The starting design is a 93-residue minibinder set against a type II toxin-antitoxin system RelE/ParE family toxin from Alphaproteobacteria. Every structure and binding effect described here is a computational prediction, not a measurement.

Target sequence: MRLRYRAQALADIDAIQQYLDERSPSGAHSVVRAIYASIQLIAEHPLSYQRTDDPEIRVHAVRRYRYRIFYSVTGDTVEIVHVRHTARRPWAGEQTGGGTA

Starting binder: GITFAELLAKIPDKEARKGLRLLRVLLNIVNHFKDLPEPQPVTFELPDPMNSGDYEEVEIEIPGSKASAEKLIEKFEERHGIELSEETIEALQ

Predicted starting complex, target first:
């Protein structure tokens, strides 16, 4: 598989590293390494992880850390779209609009 | 040696600081995957500092080599009109 990094994904990684450098420099190294290990897993098993509400976008949860990697697969190409910190509570867009009735 | 935070503090231009942060991310990717058994192409979509909303694609091979890292450094220098010292390059890696 070929890897492609969208500009926003690179910006996300930079922002994560900056945030962590200010709080725990050794932790920043560990988290960034875990993110890239997860990207390697995605490249090796691109169709193994669940889809989001957008059927073209899949998501991989980074082990031990509260980050998710959003990516798409087109032909032989894996595109890394976003890297986001996972909030402890579900994101509002992840819930179905459950009405009363 | 000098820390990355100390390097950034010496660069007054906001766009050059953003570019240097991006360069660090790219070099970290190259270094992280240095032990892959076979070279694979990786494409980076880089924002164009001269034209907001435009992007330039840069393709390198990973595992990274000295040539791959030099290509990324030269791209940064070209995009921002800056020459990085050897000391600065070492601090990025």
């Amino acid at each position: 598989m070929r890897l492609r990094y969208r500009a926003q994904a690179l910006a996300d990684i930079d922002a994560i590293q900056q945030y962590l450098d200010e709080r725990s420099p050794s932790g920043a190294h560990s988290v960034v390494r875990a993110i890239y290990a997860s990207i390697q897993l995605i490249a090796e098993h691109p169709l193994s992880y669940q889809r989001t509400d957008d059927p073209e976008i899949r998501v991989h949860a980074v082990r031990r850390y509260r980050y998710r990697i959003f990516y798409s697969v087109t032909g032989d190409t894996v595109e890394i779209v976003h890297v986001r910190h996972t909030a402890r509570r579900p994101w509002a867009g992840e819930q179905t609009g459950g009405g009363t009735a | 040696g000098i820390t990355f935070a100390e390097l950034l503090a010496k660069i007054p231009d906001k766009e050059a600081r953003k570019g240097l942060r991006l360069l660090r991310v790219l070099l970290n990717i190259v270094n992280h995957f240095k032990d892959l058994p076979e070279p694979q192409p990786v494409t980076f979509e880089l924002p164009d500092p001269m034209n907001s909303g435009d992007y330039e694609e840069v393709e390198i091979e990973i595992p990274g080599s000295k040539a791959s890292a030099e290509k990324l450094i030269e791209k940064f220098e070209e995009r921002h009109g800056i020459e990085l010292s050897e000391e600065t390059i070492e601090a990025l890696q």

The binder holds the target with a strand and a helix. Its first strand pairs with a target strand through backbone hydrogen bonds from T43 and E45, while V42 and F44 cover a hydrophobic patch formed by target L3, Y5 and L10. Acidic side chains add salt bridges: E45 and E57 with target R4, and E59 with target R2.

Alongside, the binder's second helix lays L22 and L26 against target L10, V25 against target I13 and D14, and I29 against target Y5 and Y36. R21, R24 and H32 line the more polar rim. Residues belong to the binder unless marked as the target's, and each variant is built on and compared with the best design so far, called the incumbent.

V42T, in the first strand, makes predicted binding no different. Threonine has valine's branched shape but trades a methyl for a hydroxyl, and it keeps target Y5 while letting go of target L3. Binder Q40 meanwhile settles against that leucine and hydrogen-bonds to the backbone of target M1, which may compensate. The starting design remains the incumbent.

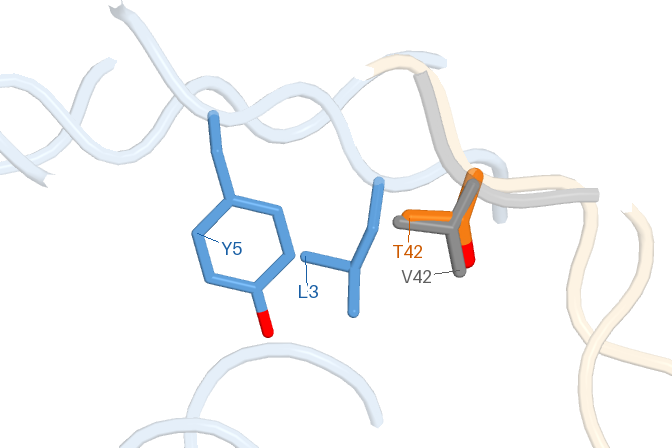
V42T beside target L3 and Y5, with the old side chain in gray, the new one in orange and target residues in blue. Here and below, any dashes link polar atoms that lie close in one sampled model; some don't hold up in repeat predictions, and the text doesn't count them.

The modelled interface after Q40M is plausibly more stable. At the start of the first strand, glutamine only grazes target M1, whereas methionine lies against target M1, L3 and A43. A flexible, nonpolar side chain probably suits this greasy corner better than an amide. Elsewhere, N28 gains a hydrogen bond to target Q17 and L36 meets target Q40. This variant becomes the incumbent.

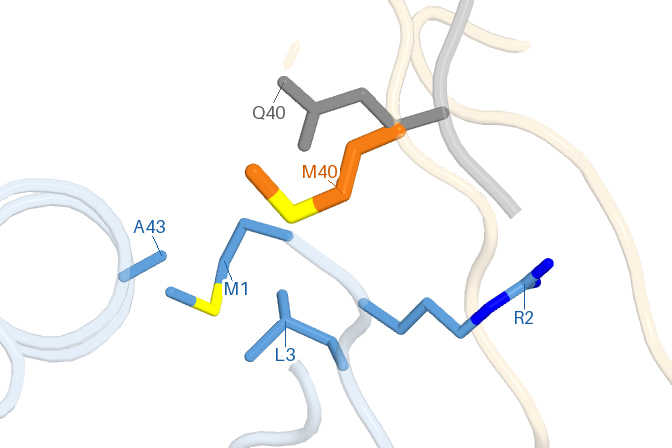
Q40M with target M1, R2, L3 and A43.

If the binder undergoes N28H, its complex is expected to form about as readily. This helix position gives up its hydrogen bond to target Q17 and rests a ring on target Y36, while F33 loses that tyrosine and H32 loses target R33. The gain and losses seem to cancel, and the change is not kept.

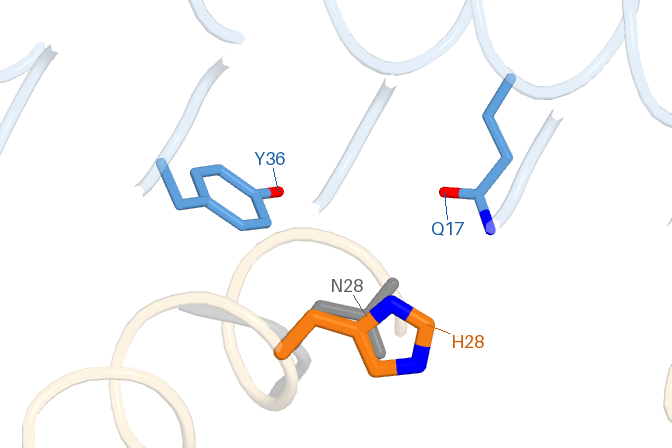
N28H with target Q17 and Y36.

R21K/V42F/E45F makes predicted binding weaker. On the helix, lysine retains target Q18 but lacks arginine's salt bridge to target D14. On the strand, F42 touches the same partners as valine, while F45 forfeits the salt bridge to target R4 and a hydrogen bond to the backbone of target A7. Lost charge pairing is a likely cause, though no single change can be blamed.

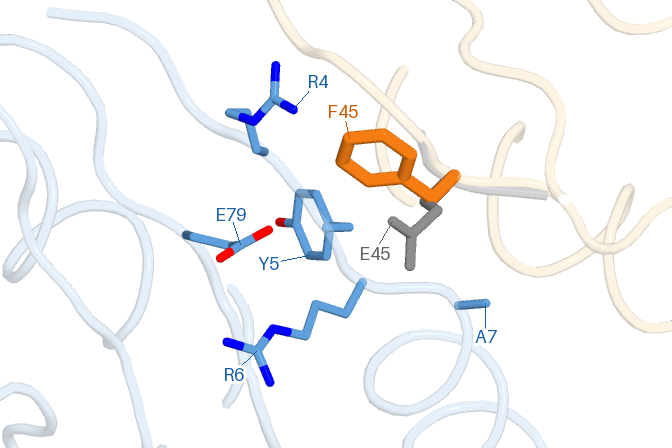
E45F with target R4, Y5, R6 and A7.

After F33R/Y55T/E59I, the computed interface is plausibly less stable. In the loop after the helix, F33 nestles against target Y36, I39 and Q40, but arginine offers only a hydrogen bond to that glutamine. On the second strand, T55 loses tyrosine's contact with target A7, and I59 cannot form a salt bridge with target R2. Both the nonpolar and the charged losses could matter.

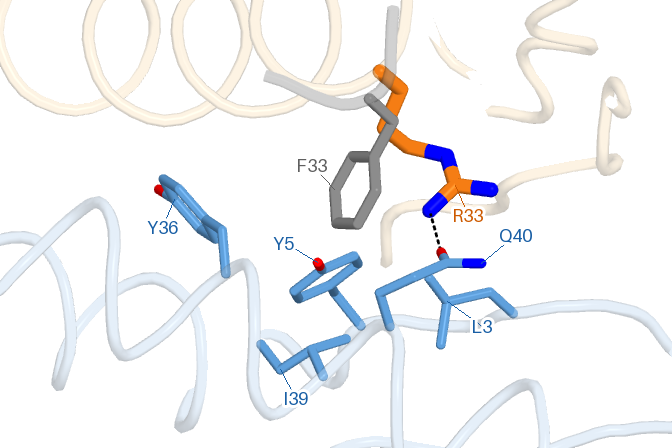
F33R with target Y36, I39 and Q40.

With H32D, the complex is predicted to form as readily as the incumbent's. Aspartate, near the end of the helix, still touches target Y36 but loses target R33, forming no salt bridge despite their opposite charges. Nearby contacts reshuffle, with N28 moving from target Q17 to target Y36. The histidine ring appears dispensable, but the incumbent stands.

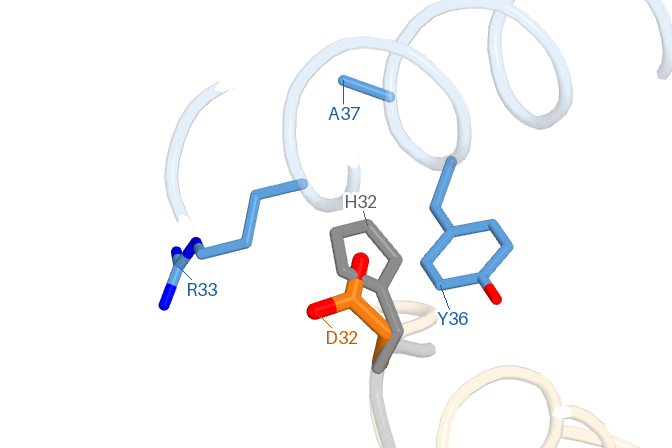
H32D with target R33, Y36 and A37.

L22N/E57D/E59K weakens computed binding. Polar asparagine gives up leucine's hydrophobic contact with target L10. The shorter D57 preserves the salt bridge to target R4, but K59 reverses the charge that pairs with target R2 and loses the interaction. The contacts point toward positions 22 and 59 without separating their effects.

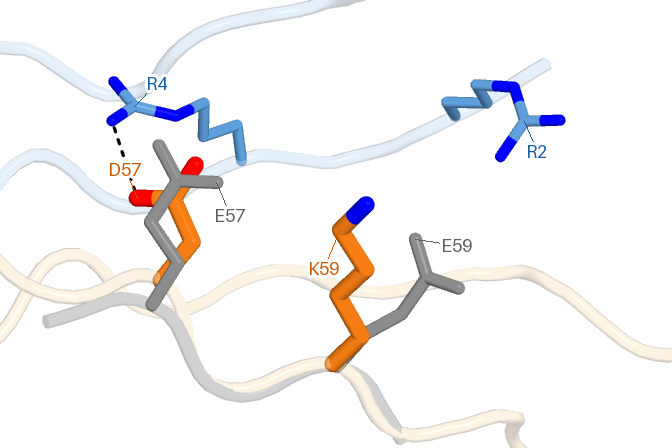
E57D and E59K with target R2 and R4.

The modelled interface after R24G/M40H/P41L is plausibly less stable. Glycine removes the side chain that reaches target Q17 and D21, and it is also a poor helix former. H40 merely brushes target M1, vacating the patch that methionine covers. L41 keeps the backbone hydrogen bond to target L3 but loses proline's contact with target R2, so helix and strand both give something up.

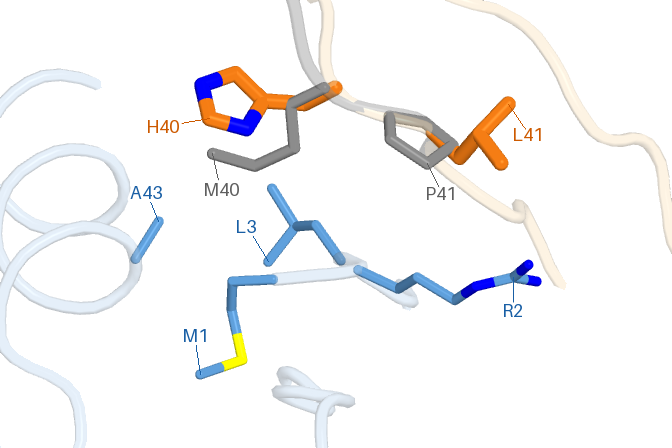
M40H and P41L with target M1, R2, L3 and A43.

If the incumbent, now carrying M40, undergoes V42T, its complex is expected to form less readily. Threonine again loses target L3, and this time M40 also slips off target M1 and H32 off target R33. Perhaps the starting design's glutamine can offset the loss with new contacts, while the already engaged methionine has nothing to add. A change that is neutral in one background need not be neutral in another.

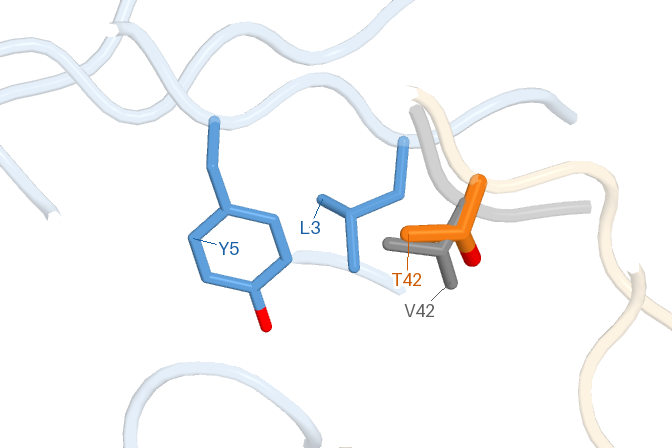
V42T with target L3 and Y5.

V25Y/M40Q/E57W makes predicted binding much weaker. In the middle of the helix, tyrosine keeps target I13 and exchanges target D14 for target L10 and V32. Its neighbors R24, L26 and N28 each lose contacts, suggesting that the bulky ring disturbs how the helix sits. Binder Q40 also abandons the methionine's patch, and W57 lies against target R4 and R6 without a salt bridge, so the damage may be shared.

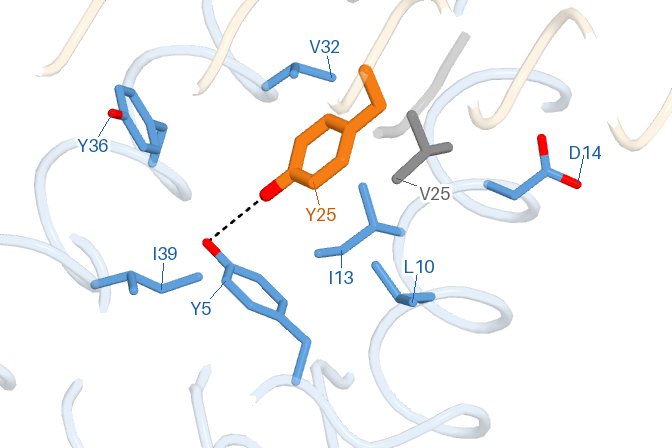
V25Y with target L10, I13, D14 and V32.

After L26Y/H32N/P47V, the computed interface is plausibly far less stable. Y26 fails to keep leucine's contact with target L10, and L22 loses that residue too. N32 holds target Y36 but not target R33, while V47, at the end of the first strand, scarcely reaches target A7, on which proline rests. Since H32D is tolerated, the loosened grip around target L10 is a likelier culprit than position 32.

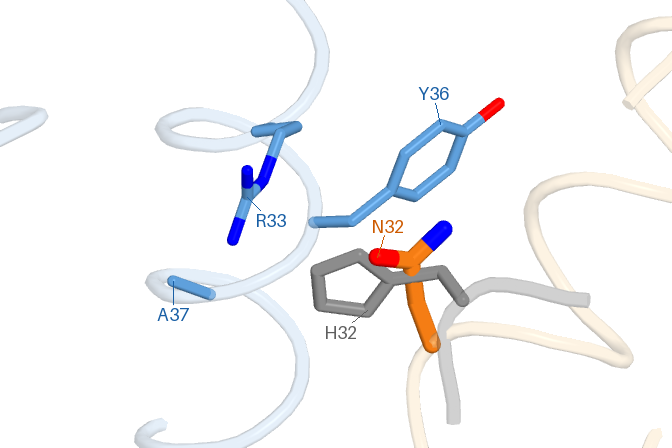
H32N with target R33, Y36 and A37.

If the binder undergoes L22I/N28H/T88D, its complex is predicted to form more readily. The contacts do not explain why. I22 meets target L10 as leucine does, H28 trades the hydrogen bond to target Q17 for glancing contacts, and position 88, in the fourth helix, has no lasting target contact before or after. N28H alone is neutral, which suggests a role for the other changes or for the combination. All three pass into the new incumbent.

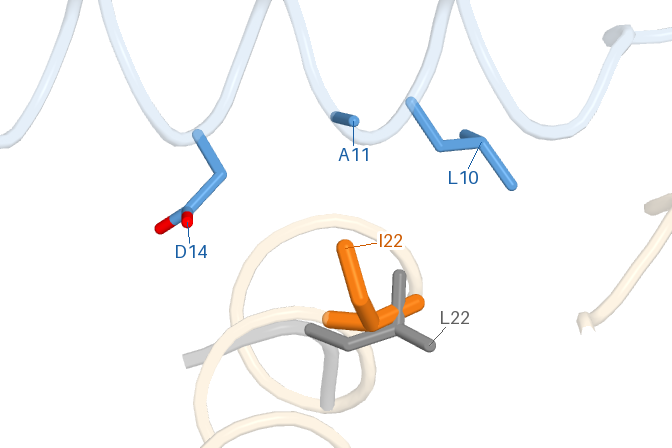
L22I with target L10, A11 and D14.

V25L/L26I/H32N makes modelled binding much weaker. L25 shifts from target I13 and D14 to target L10, which both I26 and I22 lose. R21 also leaves target D14 and Q18. N32 adds target R33 and R24 finds new polar interactions, apparently without making up the difference. Even swaps among similar hydrophobic residues may upset a closely fitted helix face.

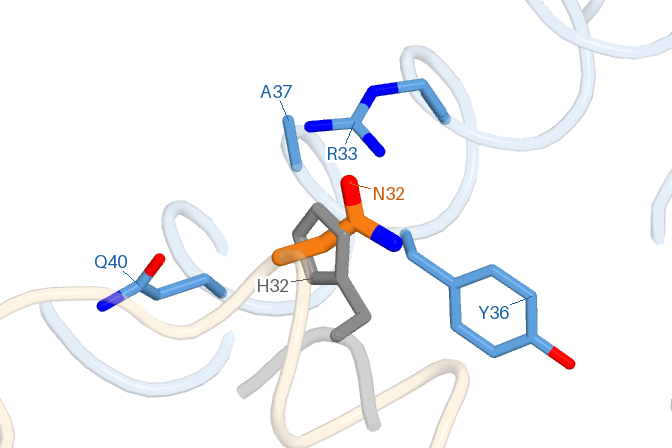
H32N with target R33, Y36, A37 and Q40.

The predicted interface after P41Y is plausibly less stable. Tyrosine preserves both the contact with target R2 and the backbone hydrogen bond to target L3, but neighboring M40 loses target A43. Proline restricts the backbone, so its value here may lie in shaping the start of the strand and positioning the methionine.

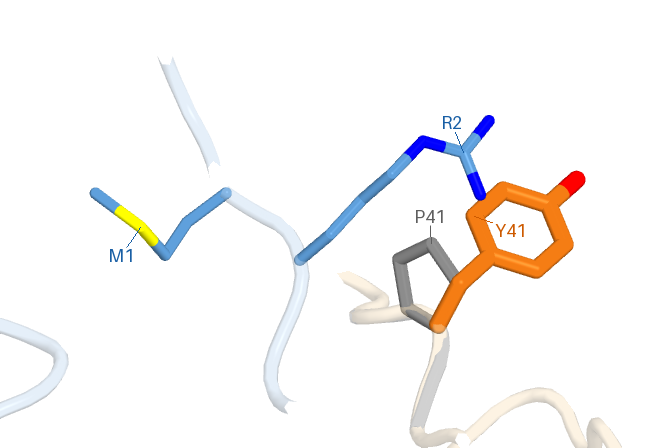
P41Y with target M1 and R2.

With V42T/E45F/P47I, the complex is expected to form less readily. T42 keeps target L3 and Y5 on this occasion, and I47 only skims target A7. F45 maintains strand pairing, but target R4 loses its salt bridges to both positions 45 and 57. New contacts from D48 to target R6 and A7 seem insufficient to repay these losses.

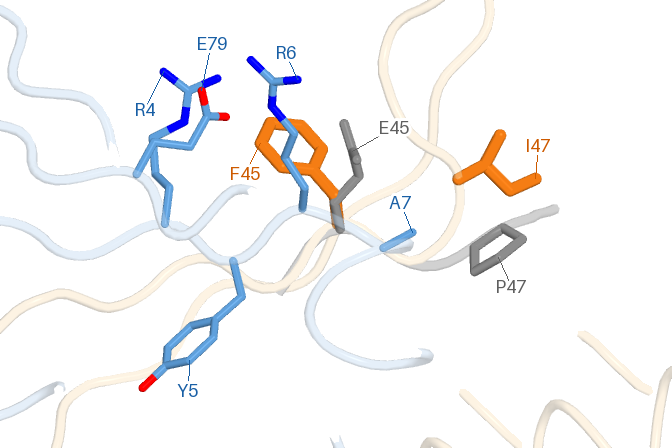
E45F and P47I with target R4, Y5, R6 and A7.

H32Q leaves predicted binding about the same. Glutamine leans on target Y36 just as histidine does, and other contacts hold. Together with H32D, this suggests a rim position that accepts several polar side chains. The incumbent keeps its histidine.

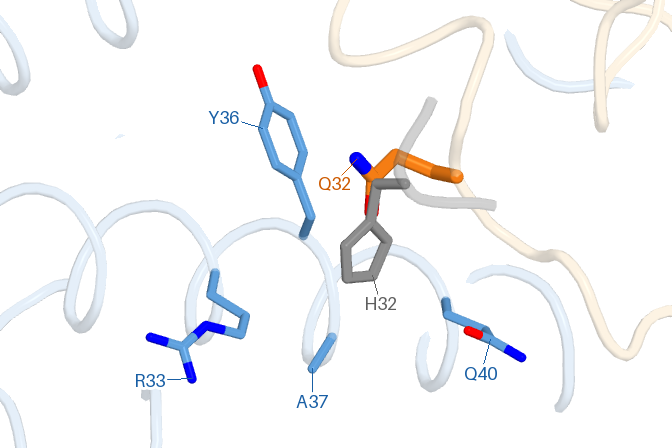
H32Q with target R33, Y36, A37 and Q40.

The modelled interface after R21Q/R24K/I62V is plausibly as stable as before. Q21 hydrogen-bonds to target Q18 but leaves target D14, K24 loses the salt bridge to target D21, and V62 drops a faint second-strand contact with target L3. These interactions may be worth little, or new contacts from I22 to target D14 and F33 to target L3 may balance them. The changes are not carried forward.

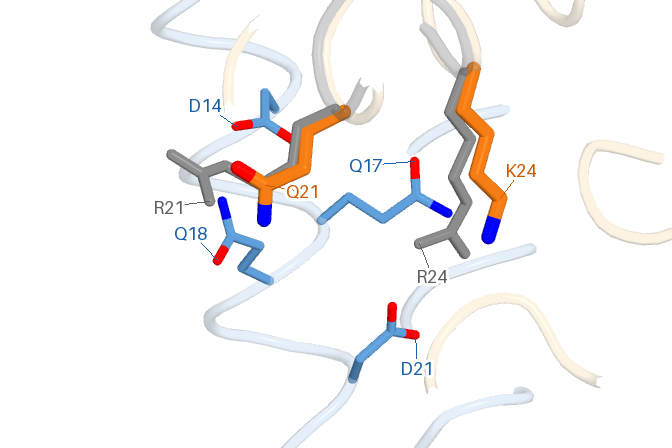
R21Q and R24K with target D14, Q17, Q18 and D21.

If the binder undergoes E45Y, its complex is predicted to form less readily. Tyrosine sustains the strand pairing and even hydrogen-bonds to target R4. It lacks glutamate's salt bridge to that arginine, however, and the side-chain hydrogen bond to the backbone of target A7. This change isolates position 45 and, in agreement with the variants containing E45F, suggests that the carboxylate is what matters.

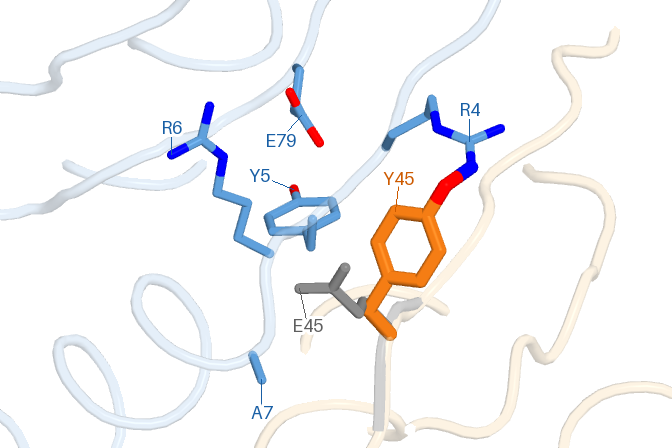
E45Y with target R4, Y5, R6 and A7.

P41E/T43K/E45Y makes computed binding much weaker. E41 gains a salt bridge to target R2 and the strands stay paired, but target R4 loses its salt bridges to positions 45 and 57 and now has positively charged K43 against it. Charge repulsion and the missing proline may compound the cost of E45Y.

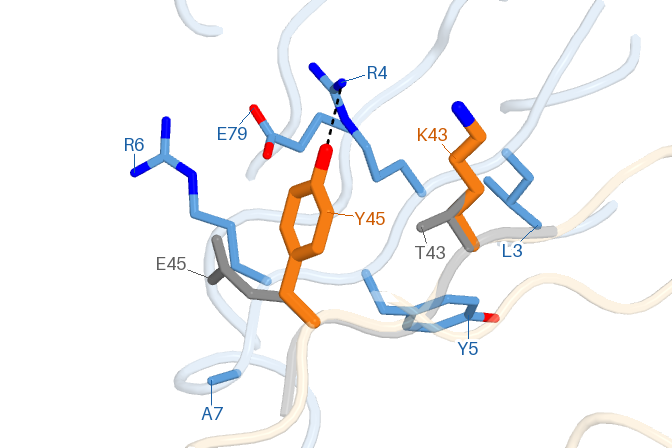
T43K and E45Y with target L3, R4, Y5, R6 and A7.

The best design overall carries L22I/N28H/Q40M/T88D. Its interface is modelled with confidence, and its predicted binding is far better than the starting design's.

Final binder: GITFAELLAKIPDKEARKGLRILRVLLHIVNHFKDLPEPMPVTFELPDPMNSGDYEEVEIEIPGSKASAEKLIEKFEERHGIELSEEDIEALQ

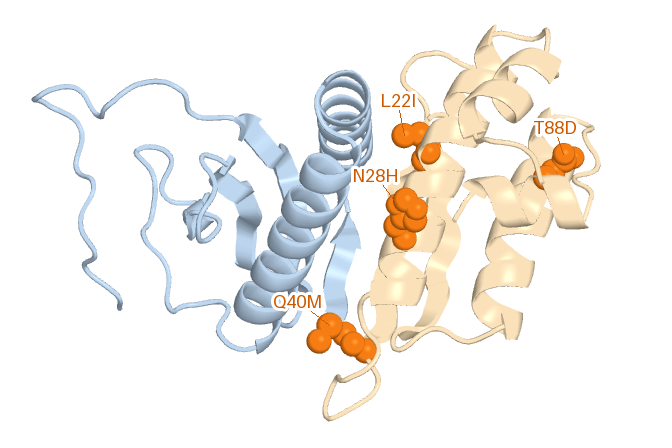
The final complex, with the target in pale blue, the binder in pale orange and the side chains changed by L22I/N28H/Q40M/T88D as orange spheres.

Against this target, the predictions favor a paired strand whose side chains match both a hydrophobic patch and the arginines beside it. That means methionine at 40 reaching target M1, L3 and A43, proline at 41, and nonpolar valine at 42. They favor glutamate over an aromatic ring at 45, next to target R4. Acids at 57 and 59 and threonine at 43 also look worth keeping, though that evidence comes from combined changes.

On the helix, the predictions favor closely fitted aliphatic residues around target L10 and I13: isoleucine or leucine at 22, valine at 25 and leucine at 26, followed by phenylalanine at 33 in the loop. I29 and F44 also sit in the interface but are never varied. Rim positions 21, 24, 28 and 32 accept other polar residues. The largest predicted losses come from combined changes that reshape positions 25 or 26, or that remove an acid and add a positive charge beside target R4, so these are the first things to avoid.